The binder covered a patch of β-strands and adjoining loops on the ATP synthase epsilon chain from Lachnospiraceae. Hydrophobic side chains formed the middle of this surface, with polar and charged residues around the rim. All structures were modelled, and every effect on binding comes from computation rather than experiment.

Target sequence: MASLFNFTVIACDGVFYDGPCEMVIVPGVGGEVGILNHHEPMTGIVEVGEIRFKVDNEWRRAIVSDGLVTVEPDGSVRIVAYSCERPEDIDTYRAQEALERAQEQLQQKQSRIDYMISTNNMARAMARLKGAGAKNMYKI

Starting binder, a 91-residue minibinder: SIVSSFANVMEQLTAEERRRNASALPLVRGIDQLQQLVAAGELSPEEEREDRRDLREKAEEILAQAQAEGDDSPGMQAFKSLRRQIKEYLR

Predicted starting complex, target first:
């Protein structure tokens, strides 16, 4: 009964997912974008954050880096990103360390390039911690 | 589209090749953004020329770094074809 399209997520370390999909939600430039079967062909920017996709009537979640999405004329959907991780695979200690390091770097005098790198590192760490279900990125 | 071409290349590369050539991802993102802004009519002709020039300069820097790869794997052959495609678009 579900209307399916082929969905692929490619990260630098390998293919994260390749198979049938009912719907995918990606973090786009202006907000979340939902893609169903028969969506018109498009390309788009994927911002760092969480993707959600429905397979076998169940939602799966993954945390992606900056990337790209394309809906092909045949209806298949592909995402390319630097990284894509399942929430349960995220090392929260390392993600918390990365967040604290990025925050410390932003407090220091920096070049414009170093500032941009630090803010991107902070955004990625925050997305990974949120995806892993961390309640507080700061101690209570 | 260049996004589709890039996705095809990434599927064919090994993990090591992907990591070595990961800098192409921001370049493809920039090209896609320029194409969308042009299609939406949101850039003056001068703004489009400036953005295209900036992307061309970045592409020369990024793709020159990748030229040291003498690998003839299928994925690297596809990447060389993509590289030519990028240069043609930004000419």

Binder helices 1 and 2 lay across the strands, with F6, L25 and V28 gathered around target L68. Each design was made from the best so far, called the parent, and compared with it.

The D32H substitution was predicted to enhance affinity. In helix 2, the aspartate had hydrogen-bonded to target T43, whereas the histidine packed along target T43, G44 and I45. Binder M10 also gained contact with target I10. Covering more of the strand probably outweighed the lost bond, and this design became the parent.

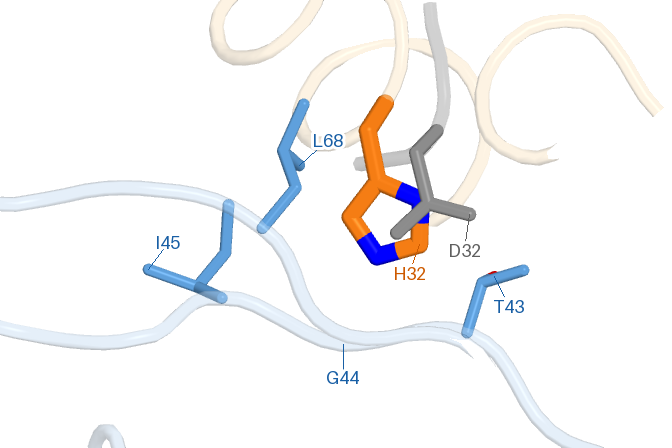
D32H beside target T43, G44, I45 and L68, with the old side chain gray, the new one orange and target residues blue. Each close-up shows one of several predicted models, with close polar atoms joined by dashes; the discussion ignores those that don't recur across predictions.

Against this parent, M10I+E11R+R18H+L25F was predicted to bind far more weakly. The model could not place it reliably, so its contacts are unknown. The replaced residues had covered target I10, C12, L68 and V80 to Y82. E11R also put a positive charge where a salt bridge to target R78 had been, though no single mutation can be blamed.

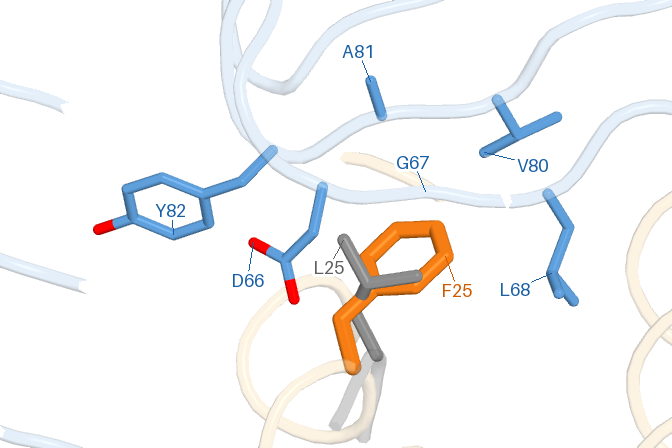
L25F with target D66, G67, L68, V80, A81 and Y82.

The S4D+M10Q+A15F+K58Y variant was expected to bind much less tightly than the parent. In helix 1, D4 lacked the serine's hydrogen bonds to target T70 and E72, and Q10 kept target V80 but lost I10. F15 added contact with target C12, while Y58 in helix 3 exchanged a salt bridge to target D114 for packing on I113 and I117. The added aromatic contacts apparently could not offset the losses.

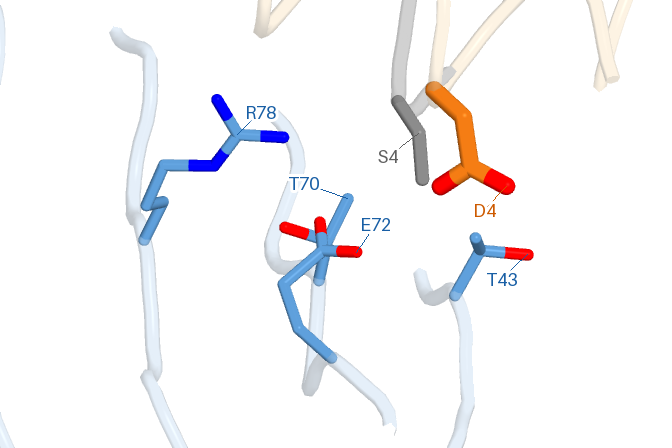
S4D with target T43, T70, E72 and R78.

When Q33R was introduced, predicted binding was essentially unchanged. The glutamine in helix 2 had rested on target I45, and the arginine only grazed I45 and E47, forming no salt bridge. The parent was retained.

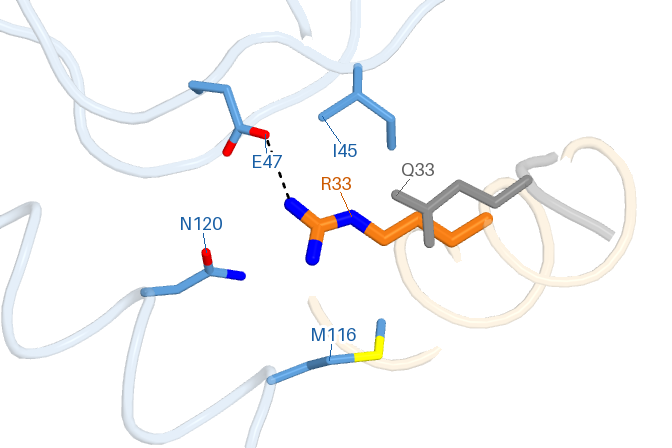
Q33R with target I45, E47, M116 and N120.

With E11M+R19H+P26M+Q33Y in the sequence, computed affinity stayed about the same. M11 gave up the salt bridge to target R78 and packed on T8 and I10. In helix 2, H19 gained a hydrogen bond to target D13, M26 lay on target D66 instead of Y82 and I117, and Y33 stayed on target I45. Gains and losses may have cancelled, and none of these mutations was kept.

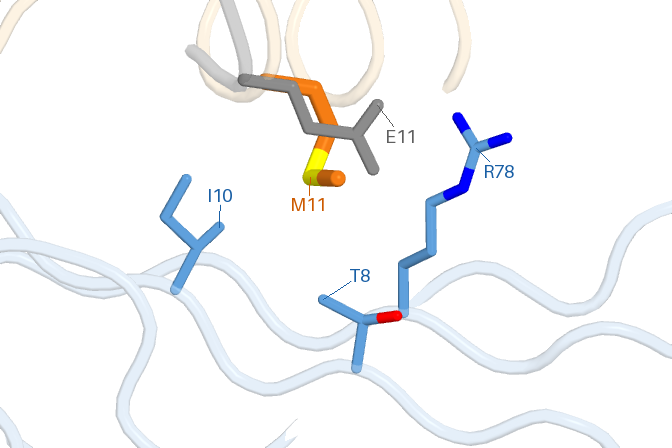
E11M with target T8, I10 and R78.

K58F destabilized the modelled complex. The phenylalanine packed on target I113 and M116, but the lysine's salt bridge to target D114 was gone, as was the one between binder R29 and target D66. The new hydrophobic contacts seemingly did not repay those charge pairs.

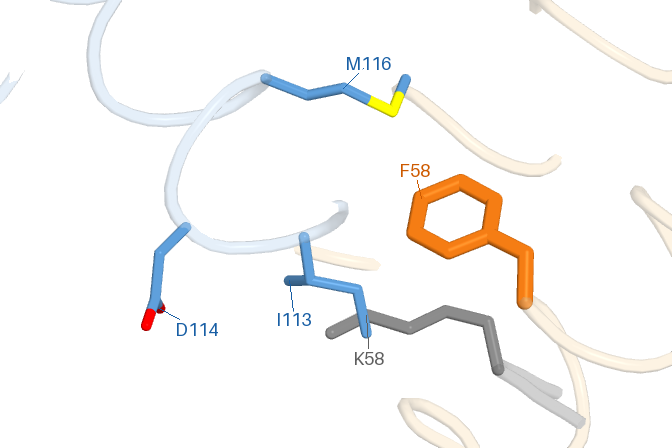
K58F with target I113, D114 and M116.

The E11L+A22K+L25W+R29Y combination was predicted to reduce affinity sharply. In helix 2, R29 had hydrogen-bonded to the backbone of target V46 and G67 and formed salt bridges with E47 and D66; the tyrosine merely lay against D66. W25 reached the target D66 backbone but left L68, K22 lost the alanine's hold on target Y82, and L11 could not form the salt bridge to target R78. Dismantling the R29 network was a plausible cause, although it was not tested alone.

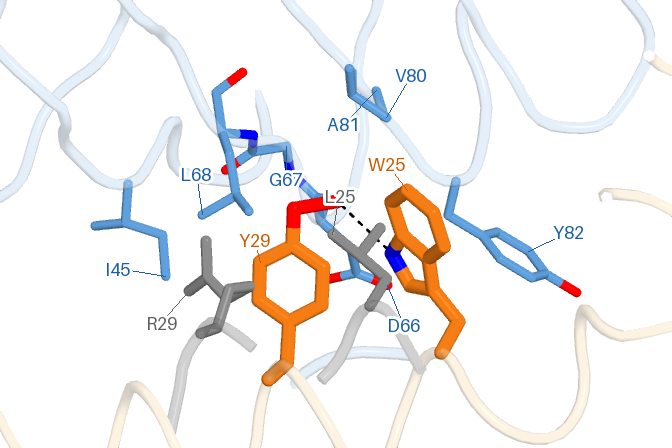
R29Y and L25W with target I45, D66, G67, L68 and V80 to Y82.

Compared with the parent, N8D+H32K+Q33R+D54E was predicted to bind more tightly. D8 in helix 1 turned a hydrogen bond with target R78 into a salt bridge. K32 hydrogen-bonded to target T43, including its backbone, while packing on T43, I45 and L68, and R33 stayed on target I45. In helix 3, the longer E54 formed a salt bridge with target R112, which the aspartate had hardly reached, and packed on I113. Better charge pairing and hydrogen bonding probably contributed, but the credit cannot be divided. All four mutations were carried into the new parent.

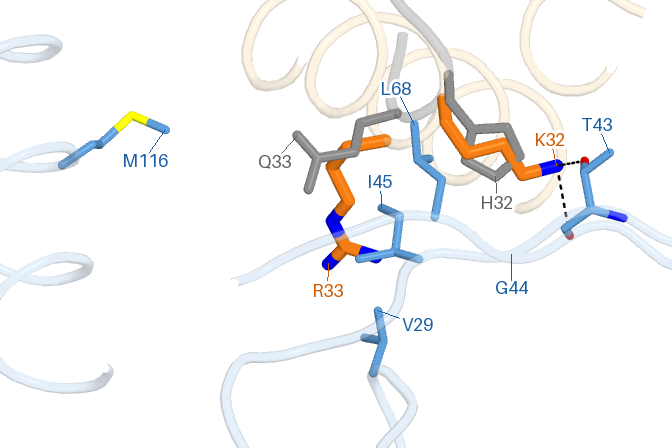
H32K and Q33R with target V29, T43, G44, I45, L68 and M116.

The R18F+V28L+R33Q+E54R variant was expected to bind far less tightly than this parent. F18, in helix 2, left target C12 for I10, A11 and V80, and R54 paired with target D114 instead of R112. L28 stayed on target L68, while Q33 moved from target I45 to M116. The whole binder shifted, and its S4 lost the hydrogen bonds to target T70 and E72, suggesting that the new contacts came at the expense of helix 1.

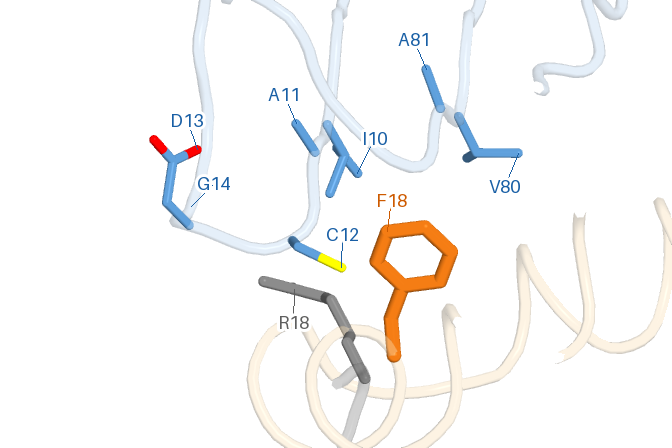
R18F with target I10 to G14, V80 and A81.

When F6M+L25W+K32H+D51Q was introduced, predicted binding was greatly weakened. M6 kept target L68 but lost V80, and W25 gained target D66 and V80 but lost Y82. H32 lacked the lysine's hydrogen bonds to target T43, and Q51 made no lasting contact. Binder S4 also lost its bonds to target E72 and R78. Reshaping the hydrophobic centre may have unsettled the polar contacts around it.

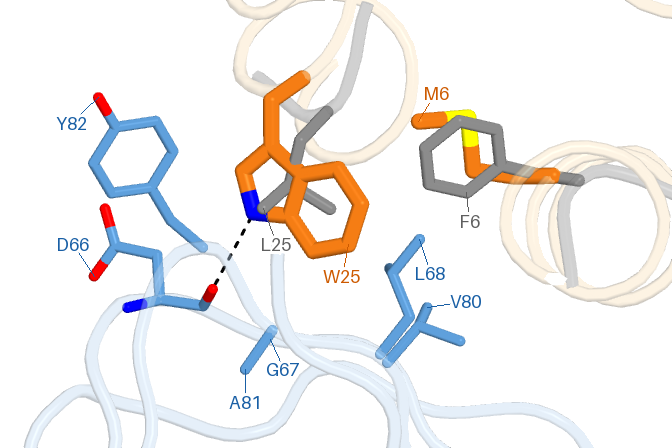
L25W and F6M with target D66, G67, L68 and V80 to Y82.

Once P26F was in the sequence, computed affinity was about the same. The proline in helix 2 had no persistent contact in this parent, and the phenylalanine reached target D66 and Y82. The contacts do not explain why this brought no gain, and the mutation was not kept.

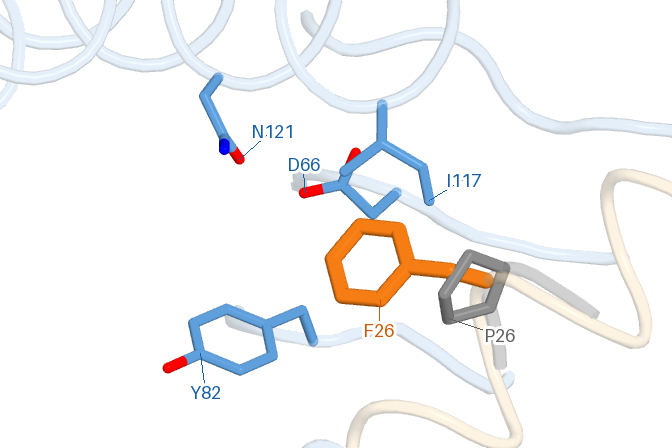
P26F with target D66, Y82, I117 and N121.

K58F, made on the newer parent, left the stability of the modelled complex essentially unchanged. Here the lysine had only packed on target I113, and the phenylalanine did likewise while adding I117. With no salt bridge to target D114 to lose, the same mutation presumably cost less than before. The lysine was retained.

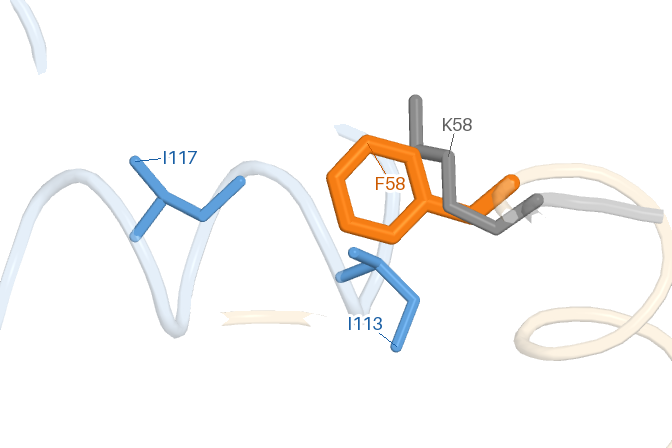
K58F with target I113 and I117.

The A22P substitution was predicted to reduce affinity. The alanine had packed on target Y82, but the proline made no stable contact, and binder A15 came away from target D13. Proline lacks a backbone NH and may have distorted this stretch of helix 2.

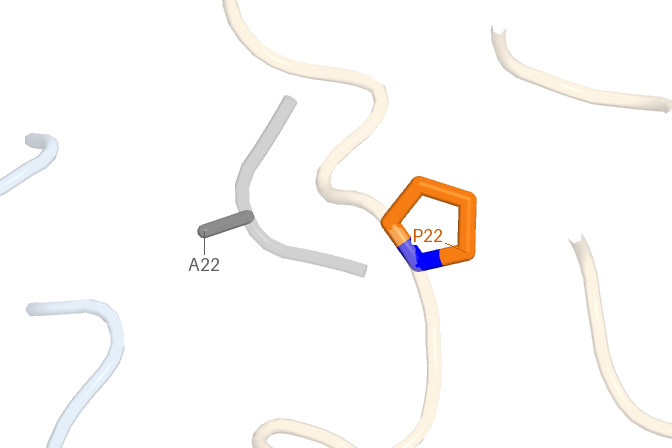
A22P, with the old binder laid onto the new pose and no target residue close enough to be drawn.

Relative to the parent, F6T+R29H+K32G+Q36V was predicted to bind more weakly. T6 lost target V80, and G32 gave up the hydrogen bonds to target T43. H29 kept a bond to the target V46 backbone but neither salt bridge, while V36 added contact with target V29. Binder S4 lost its hydrogen bonds too. The smaller side chains probably left too much of the patch unengaged.

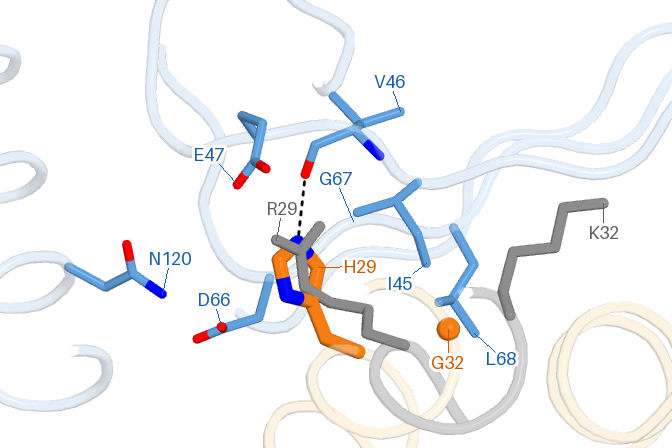
R29H and K32G with target I45, V46, E47, D66, G67, L68 and N120.

The S4N variant was expected to bind about as well as the parent. The asparagine simply packed on target T70, without the hydrogen bonds that S4 had made to T70, E72 and R78. Those bonds therefore seemed dispensable here, so their loss alone is a doubtful explanation for the earlier setbacks. The serine stayed.

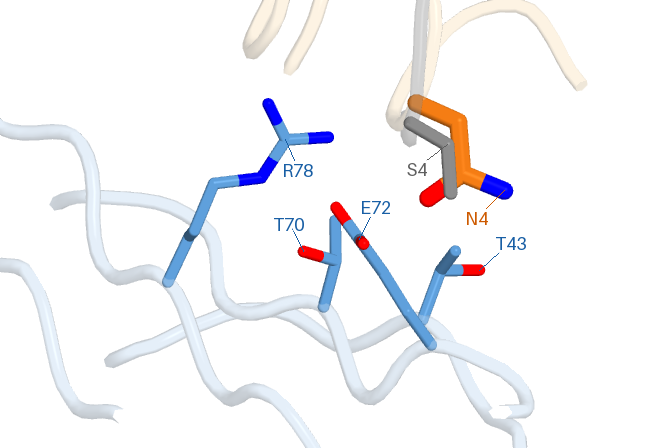
S4N with target T43, T70, E72 and R78.

When K32M was introduced, predicted binding was weakened. Methionine preserved the packing on target T43, I45 and L68 and added G44, but lost both hydrogen bonds to T43. Binder E54 also came close to the like-charged target D114. The result suggested that the lysine's polar tip mattered as well as its aliphatic stem.

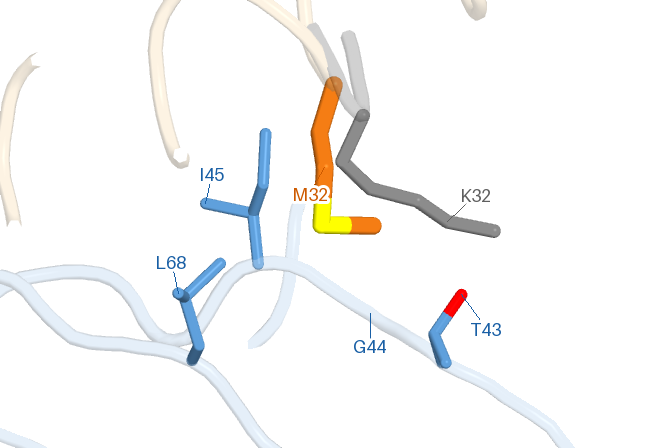
K32M with target T43, G44, I45 and L68.

With R18H in the sequence, computed affinity was far lower. The histidine kept the arginine's contact with target C12 and added a hydrogen bond to the G14 backbone. However, binder A15 lost target D13, binder A22 moved from target Y82 to C12, and binder E54 approached target D114. Helix 2 may have been pulled out of position, though these changes do not fully explain so large a drop.

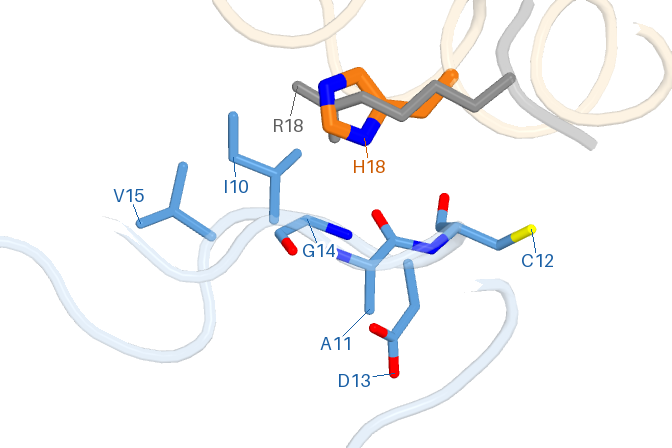
R18H with target I10, A11, C12, D13, G14 and V15.

The best design overall was the starting binder with N8D+D32K+Q33R+D54E. It had a confidently modelled interface and was predicted to bind far better than the start.

Final sequence: SIVSSFADVMEQLTAEERRRNASALPLVRGIKRLQQLVAAGELSPEEEREDRRELREKAEEILAQAQAEGDDSPGMQAFKSLRRQIKEYLR

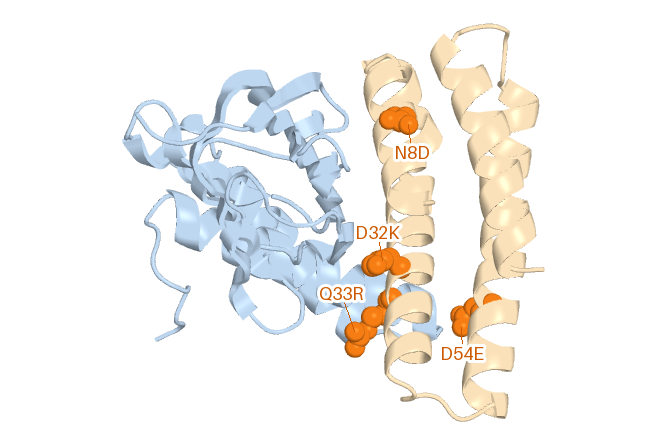
The final complex, with the target pale blue, the binder pale orange and side chains that differ from the start as orange spheres.

The predictions favored a hydrophobic centre of binder F6, M10, L25 and V28 over target I10, L68 and V80 to Y82, with a small alanine at binder 22 against Y82. Around it, they favored matched charges: binder D8 and E11 at target R78, binder R29 at target E47 and D66, and binder E54 at target R112. Binder position 32 did best with lysine, which could both pack and hydrogen-bond at target T43, and position 18 with arginine beside target C12. Binder positions 4, 26 and 33 tolerated some change.

The predictions argued against histidine at binder 18, proline at 22, methionine at 32, and phenylalanine at 58 where it displaced a salt bridge. Every design that enlarged binder L25 or replaced F6 or R29 also lost predicted affinity, although those mutations were only tried in combination with others.